A proline in a loop of the target, a TNase-like domain-containing protein, lies amid a binding site built from loops and helices. The binder is a nanobody (VHH), and both chains are numbered sequentially. Every structure and outcome here is computed rather than measured, with each change judged by its predicted interface.

Target sequence: MYEYKCDITRVVDGDTVDAEIDLGFDIIFKSRIRLYGIDTPESRTSNKDEKARGKLAAKFLSDSILHADNIVVQTKLDKKGKFGRVLGVIVADDVDLNQALIDNYHAVPYTGQSKTLTAQMHQKNKEKLLELGKYEEVTD

Starting nanobody: DVQLVESGGGLVQPGGSLRLSCAASESISRSRYWAWYRQGPGEQRELVAVILRSGEAFYADSVKGRFTISRDNAKNMVYLLMSNLRPEDTAVYYCNRENERPWGQGTQVTVSS

Computed backbone of the complex, before any changes:
Amino acid sequence: MYEYKCDITRVVDGDTVDAEIDLGFDIIFKSRIRLYGIDTPESRTSNKDEKARGKLAAKFLSDSILHADNIVVQTKLDKKGKFGRVLGVIVADDVDLNQALIDNYHAVPYTGQSKTLTAQMHQKNKEKLLELGKYEEVTD
Amino acid sequence: DVQLVESGGGLVQPGGSLRLSCAASESISRSRYWAWYRQGPGEQRELVAVILRSGEAFYADSVKGRFTISRDNAKNMVYLLMSNLRPEDTAVYYCNRENERPWGQGTQVTVSS
């Protein structure tokens, strides 16, 4: 596992960011980073409930990044990202943001499970966010 | 590097029970989640169960209601209690943190009459 300083230039959604990764030797690598081992609700979907929760996850990530002085990506050595994406763990001021998203009910494990199981995990997060008053159901 | 040792497998009759254990060389409390996977003959490794740091657990549909994942942070152990076992549960079972290397040797579970 390698670790690189980076600047996050855009939060694409709760599990995807664009970044400028410092490779050392004055080399900056511009790439999209997919947050390893987690999945967040889709923020660009016609499903309004999922879209709203996806935006909530993206906001949590964006706020965490905004308040951080030092951000690093810990990359996964054994996998090239699809479509030019880096796979990694984002660490902001020594806080594992991939973990923080799980702990705050914005993300679920993404570890080879079925789409059905993934949907059940997201439903449990939704129920928890509703219970905590951090989400209000959106329907049309 | 975390070293993982799976144990508790064996030959069991249909309807029987087994408890698998996973010993980790490092504290399990620092990982985002822990999981059990299995790989049957000629098959891809598949997720069986996952447990979060909170203790919340999720299960593949094929084992829901029959298997229970648990963790003991003080003993650095992750467990899989398997009940009402079926021939299709025959596989090598692996524990892992977040689908990362290294993998353990696994423990063989064989359900056969």

Each round makes one or two swaps in the reference, the best design so far. Swapped residues belong to the nanobody, and the residues they touch belong to the target.

## Round 1

What happens with Y to V at position 33? In CDR1, Y33 lies against the target's G37, I102, P109 and T111 and hydrogen-bonds to the G37 backbone.

The predicted effect is strongly negative, and no reliable pose emerges. Valine is probably too small to cover the surface that the ring spans.

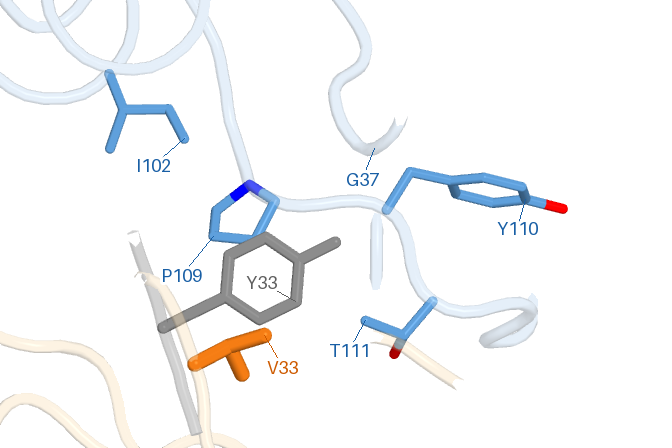
Y to V at position 33 near target G37, I102, P109 and T111, with the old side chain gray, the new one orange and target residues blue. Only one of the repeated predictions is pictured each time, with dashes for its possible hydrogen bonds; a bond that most other predictions lack is treated as absent in the text.

## Round 2

How does R to Q at position 53 fare? This CDR2 arginine rests against the target's Q99.

The predicted effect is neutral, so the reference stays. Q53 hydrogen-bonds to Q99, and the nanobody's E56 gains a salt bridge with target K124. These gains may simply balance the loss of arginine's long side chain.

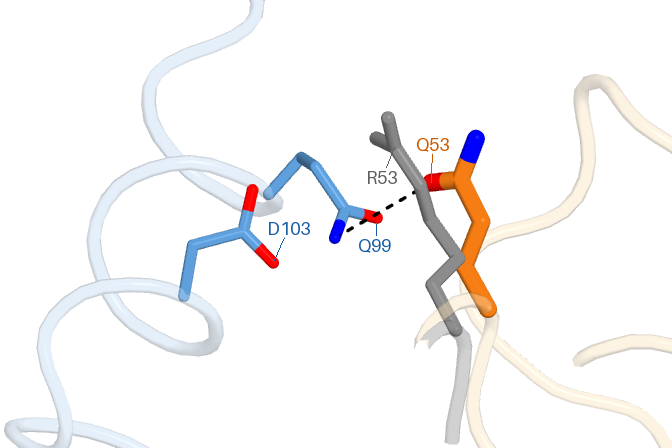
R to Q at position 53, with target Q99 and D103.

## Round 3

What about R to M at position 32? In CDR1, R32 touches N98, Q99 and I102 and forms a salt bridge with D96, but sits near the like-charged K76.

The variant outperforms in silico and becomes the reference. M32 keeps N98, Q99 and I102 and adds I38, while the nanobody's E56 settles against K124. A flexible, nonpolar chain likely suits the two isoleucines and removes repulsion, outweighing the lost salt bridge.

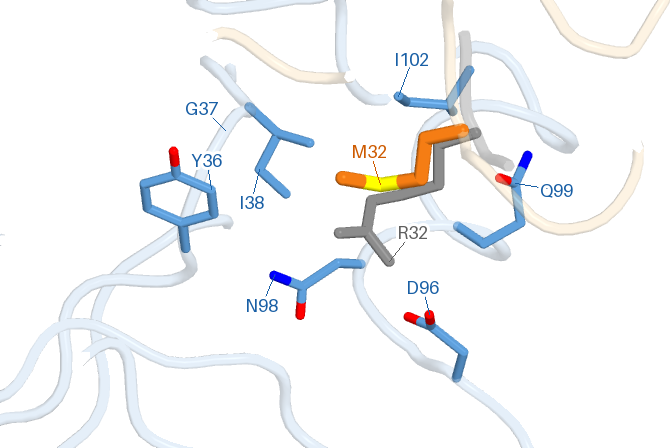
R to M at position 32, with target I38, D96, N98, Q99 and I102.

## Round 4

What follows from Y to L at position 33 with Y to T at position 59? Y33 covers the patch around G37 and P109, while Y59 in CDR2 only grazes L117.

The pair underperforms badly in silico, yielding no trustworthy pose. The swaps are not separated, but the echo of round 1 suggests that an aliphatic chain cannot replace the ring at 33.

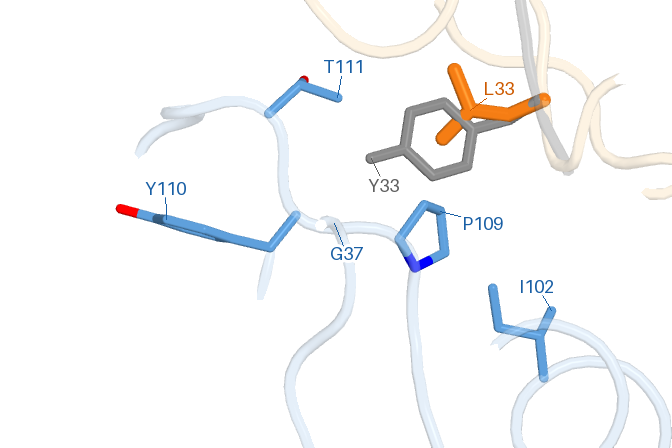
Y to L at position 33, with target G37, I102, P109 and T111.

## Round 5

How does the design respond to E to D at both positions 56 and 100? E56 leans on K124, and E100 in CDR3 forms a salt bridge with K76.

The predicted effect is sharply negative. D56 hardly reaches K124, and D100 loses the salt bridge, instead touching Y36 and making a backbone hydrogen bond to it. The nanobody's Y33 also leaves G37 and I102. Aspartate keeps the charge but may be too short at either position.

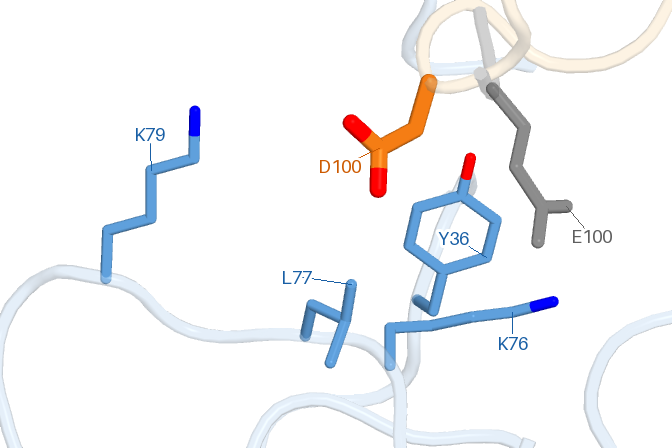
E to D at position 100, with target Y36, K76, L77 and K79.

## Round 6

What comes of R to E at position 53 with R to Q at position 101? R53 now touches Q99 and forms a salt bridge with D103, while R101 in CDR3 brushes D78.

This variant underperforms by a wide margin in silico. E53 hydrogen-bonds to Q99 but puts negative charge beside D103, and Q101 has no lasting contact. Repulsion is a plausible cause, though either swap could contribute.

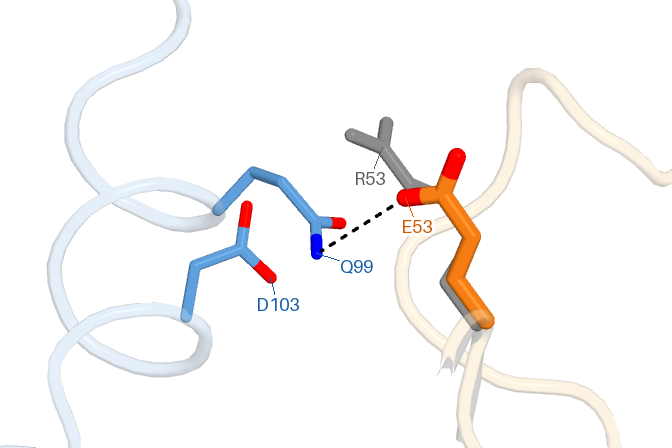
R to E at position 53, with target Q99 and D103.

## Round 7

What is the effect of Y to F at position 33 with N to G at position 99? Y33 hydrogen-bonds to the G37 backbone, while N99 in CDR3 touches T111 and makes a backbone hydrogen bond to Y36.

The predicted effect is positive, and both swaps enter the reference. F33 stays against G37, P109 and T111 without the hydrogen bond or I102, and G99 only skims Y36 and T111. The nanobody's R53 trades its D103 salt bridge for a hydrogen bond to Q99, and its D61 bonds to Q120. Trimming the side chains may let the surfaces settle together, but this round cannot divide the credit.

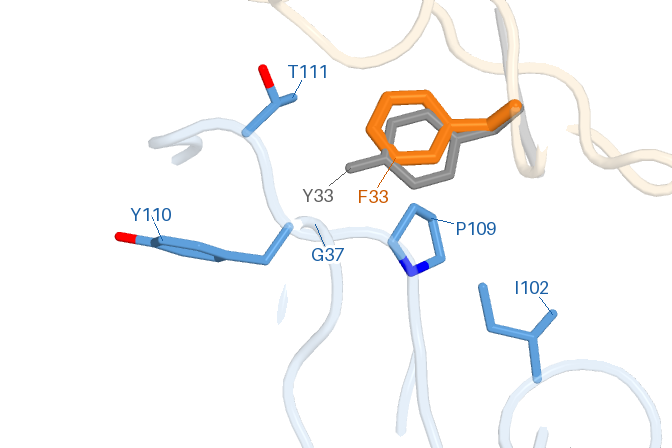
Y to F at position 33, with target G37, I102, P109 and T111.

## Round 8

How do F to Y at position 58 and E to Y at position 100 fare together? F58 in CDR2 lies against M121 and K124, while E100 touches Y36 and pairs with the charge of K76.

The pair outperforms in silico and is carried forward. Y58 keeps the same partners. Y100 lies against Y36 and K76 and hydrogen-bonds to the K76 backbone, while the nanobody's G99 gains a backbone bond to Y36. A ring along the lysine's hydrocarbon stem may be worth more than an exposed salt bridge, though Y58 could also help.

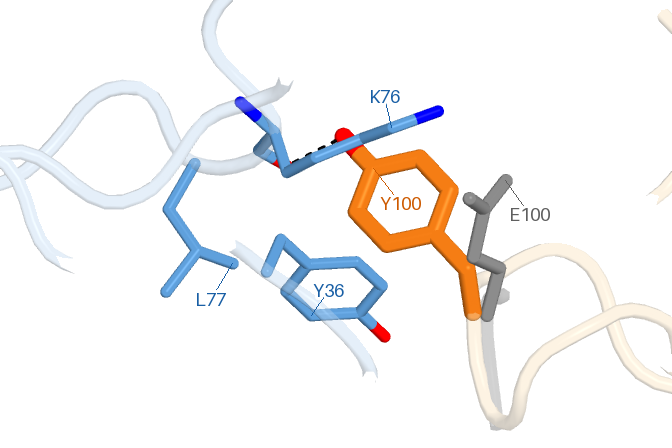
E to Y at position 100, with target Y36, K76 and L77.

## Round 9

What does R to Q at position 53 do in this reference? R53 both touches and hydrogen-bonds to Q99.

Here the predicted effect is strongly negative. Q53 keeps the hydrogen bond but nestles less against Q99, and the nanobody's Y100 loses its bond to the K76 backbone. Since the same swap was neutral in round 2, its effect appears to depend on the surrounding sequence.

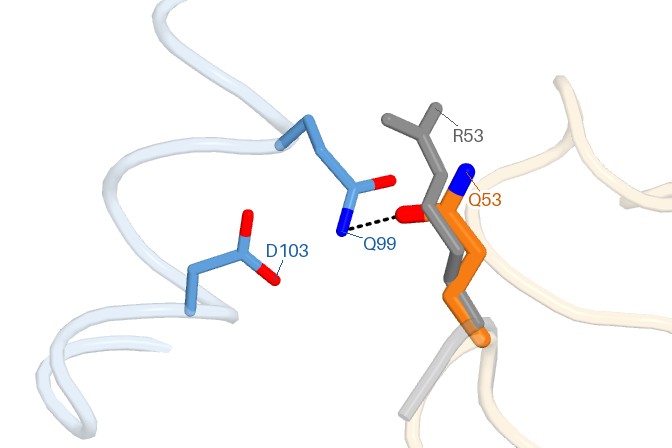
R to Q at position 53, with target Q99 and D103.

## Round 10

What if R to Q at position 53 comes with R to P at position 101? R53 bonds to Q99, and R101 now forms a salt bridge with D78.

The variant performs about equally in silico, and the reference stands. Q53 bonds to Q99, while P101 finds no stable partner. The nanobody's Y100 moves its hydrogen bond from the K76 backbone to that of L77, and its Y58 reaches P109. Compared with round 9, proline seems to offset the loss, perhaps by reshaping CDR3.

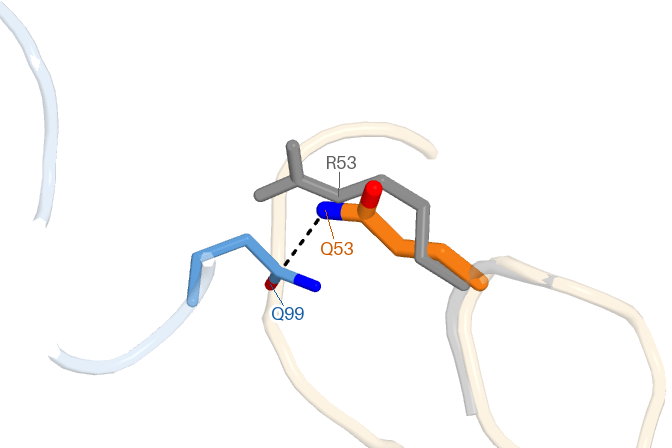
R to Q at position 53, with target Q99.

## Round 11

How does L to V at position 52 turn out? This CDR2 leucine rests on P109.

It underperforms heavily in silico. V52 touches both I102 and P109, and the nanobody's A57 and Y58 gain hydrogen bonds to K124 and N125. However, its G99 and Y100 lose their bonds to Y36 and K76. The shorter side chain may tilt the nanobody at the expense of CDR3.

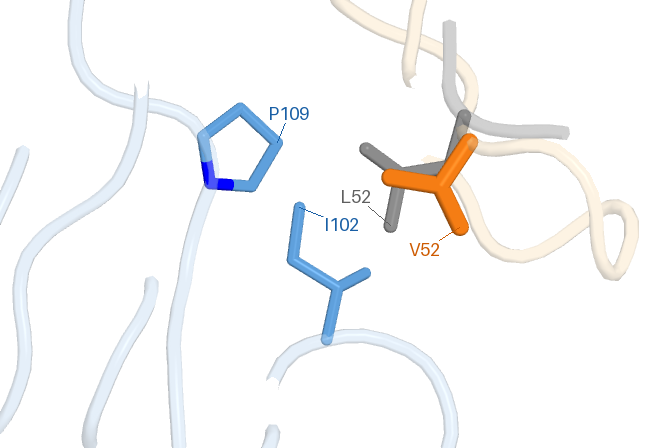
L to V at position 52, with target I102 and P109.

## Round 12

And L to W at position 52? The leucine's partner is again P109.

The predicted effect is severely negative, with no dependable pose. Tryptophan is probably too bulky. Together with round 11, this suggests a space closely fitted to leucine.

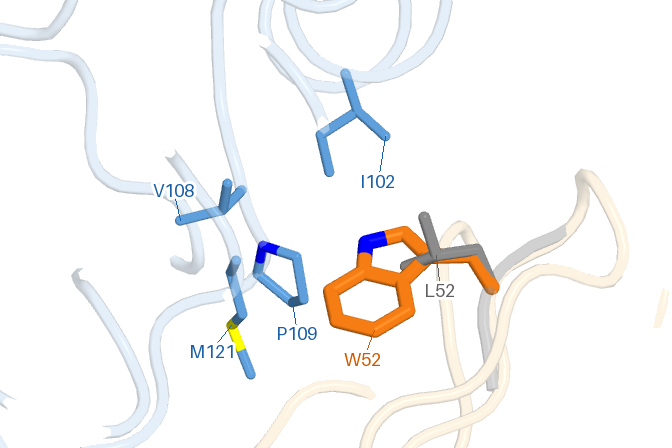
L to W at position 52, with the variant laid onto the earlier design's pose near target I102, V108, P109 and M121.

## Round 13

What results from S to A at position 29 with R to Q at position 53? S29 in CDR1 has no consistent target contact, while R53 bonds to Q99.

In silico, the pair underperforms greatly. A29 likewise has no partner, Q53 scarcely meets Q99, and the nanobody's Y100 loses its K76 backbone bond. The swap at 53 could account for this alone, as in round 9.

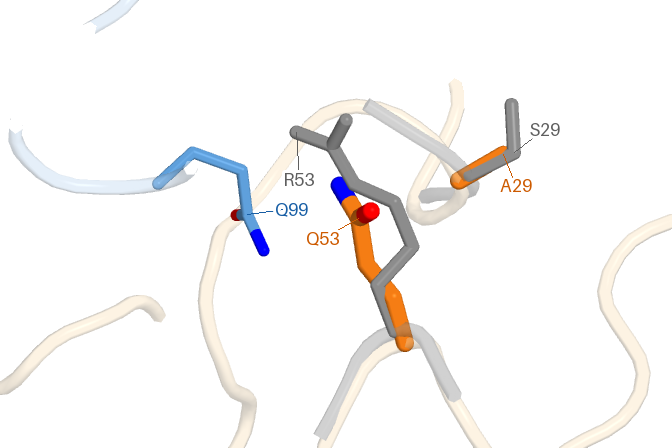
R to Q at position 53 and S to A at position 29, with target Q99.

## Round 14

How about R to S at position 30 with R to Q at position 53? R30 in CDR1 makes no persistent target contact, and R53 lies against Q99.

The predicted effect is negative. S30 also lacks a partner, and Q53 keeps only the hydrogen bond to Q99. The contacts do not explain why this costs less than round 9.

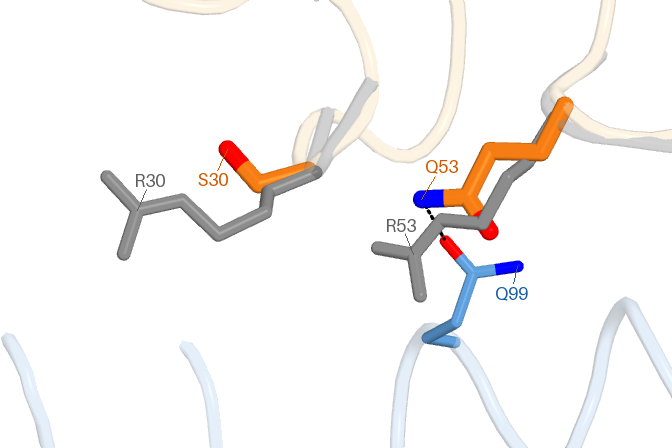
R to Q at position 53 and R to S at position 30, with target Q99.

## Round 15

What does F to Y at position 33 bring? F33 lies against G37, P109 and T111.

The variant underperforms markedly in silico. Y33 regains I102 and the G37 backbone bond, but the nanobody's M32 leaves G37, its Y37 eases away from T111, and its D61 loses the Q120 bond. This single swap favors phenylalanine in this reference, perhaps because accommodating the hydroxyl displaces neighboring contacts.

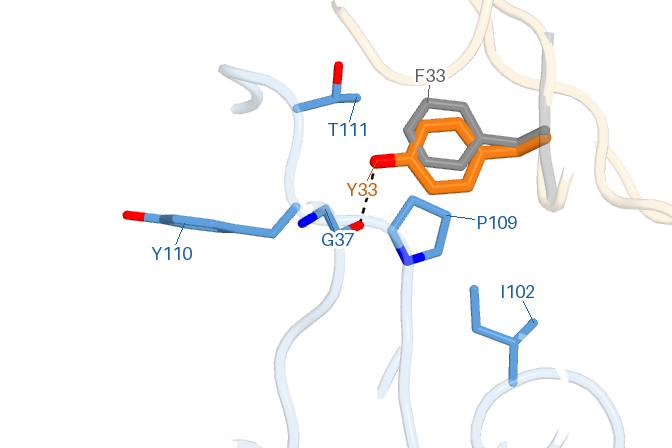
F to Y at position 33, with target G37, I102, P109 and T111.

## Round 16

Where do Y to L at position 58 and G to Y at position 99 lead? Y58 touches M121 and K124, and G99 makes a backbone hydrogen bond to Y36.

The predicted effect is strongly negative. The pose shifts: L58 touches Q120, M121 and K124, while Y99 occupies G37, P109 and T111. The nanobody's F33 reaches V108 and M121, and its M32 leaves G37, I38 and N98. Y99 may be competing for F33's place, though the swaps are not tested apart.

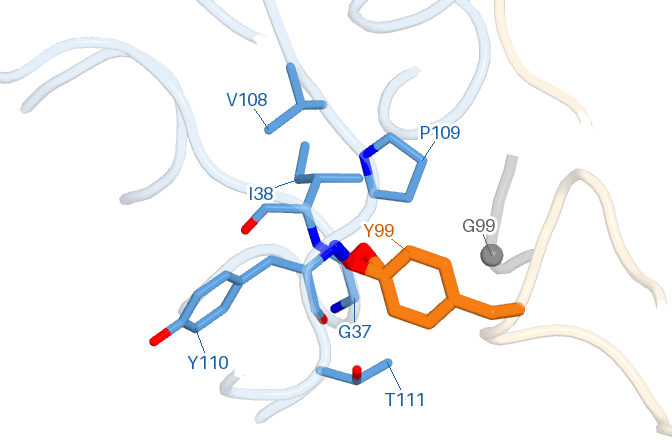
G to Y at position 99, with the old binder laid onto the new pose near target G37, P109 and T111.

## Round 17

What happens with S to T at position 31 and F to W at position 33? S31 in CDR1 grazes Q99, and F33 covers G37, P109 and T111.

This pair underperforms substantially in silico. T31 still only grazes Q99. W33 touches P109 and T111 and hydrogen-bonds to the G37 backbone, but the nanobody's M32 leaves G37, and its R53 and Y100 lose hydrogen bonds. The larger ring may crowd the patch, although T31 could share responsibility.

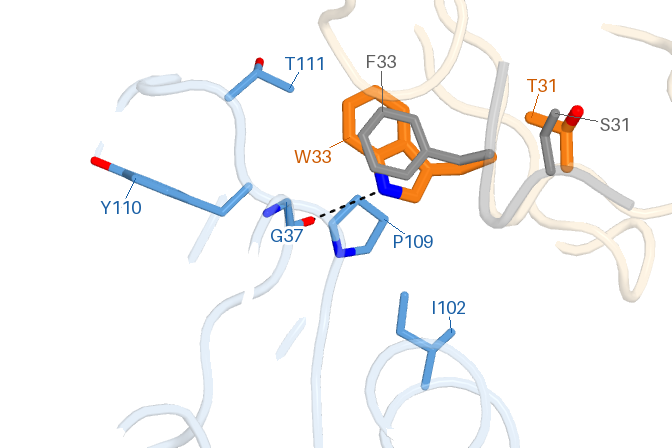
F to W at position 33 and S to T at position 31, with target G37, I102, P109 and T111.

## What the target wants

The best design comes from round 8 and carries M32, F33, Y58, G99 and Y100. It far outperforms the start in silico, with a confidently predicted interface.

Final nanobody: DVQLVESGGGLVQPGGSLRLSCAASESISRSMFWAWYRQGPGEQRELVAVILRSGEAYYADSVKGRFTISRDNAKNMVYLLMSNLRPEDTAVYYCNREGYRPWGQGTQVTVSS

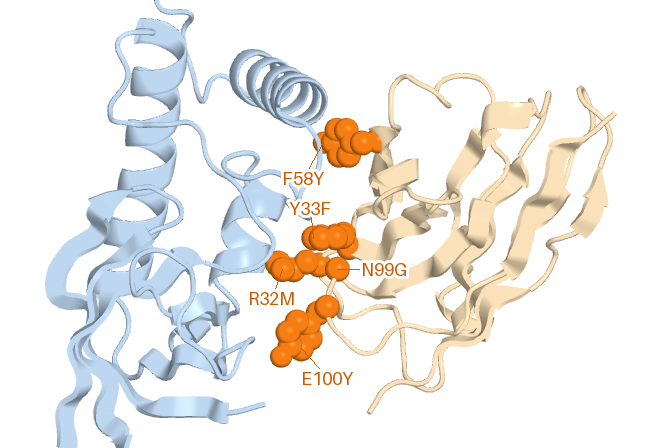
The final complex, with the target pale blue, the binder pale orange and side chains that differ from the start as orange spheres.

The predictions favor a closely fitted, largely nonpolar center: phenylalanine at nanobody position 33 against target G37, P109 and T111, leucine at 52 on P109, and methionine at 32 beside I38 and I102. Around it, they favor arginine at 53 against Q99 and, with less individual evidence, tyrosine at 58 against M121 and K124, glycine at 99 beside Y36, and tyrosine at 100 along Y36 and K76.

They disfavor aliphatic or hydrogen-bonding replacements for F33, and both valine and tryptophan at 52. Paired swaps also caution against bulk at 99, negative charge at 53 and shortened acids at 56 and 100. An added hydrogen bond or salt bridge is no guarantee of better predicted binding, since it can come with losses elsewhere in the interface.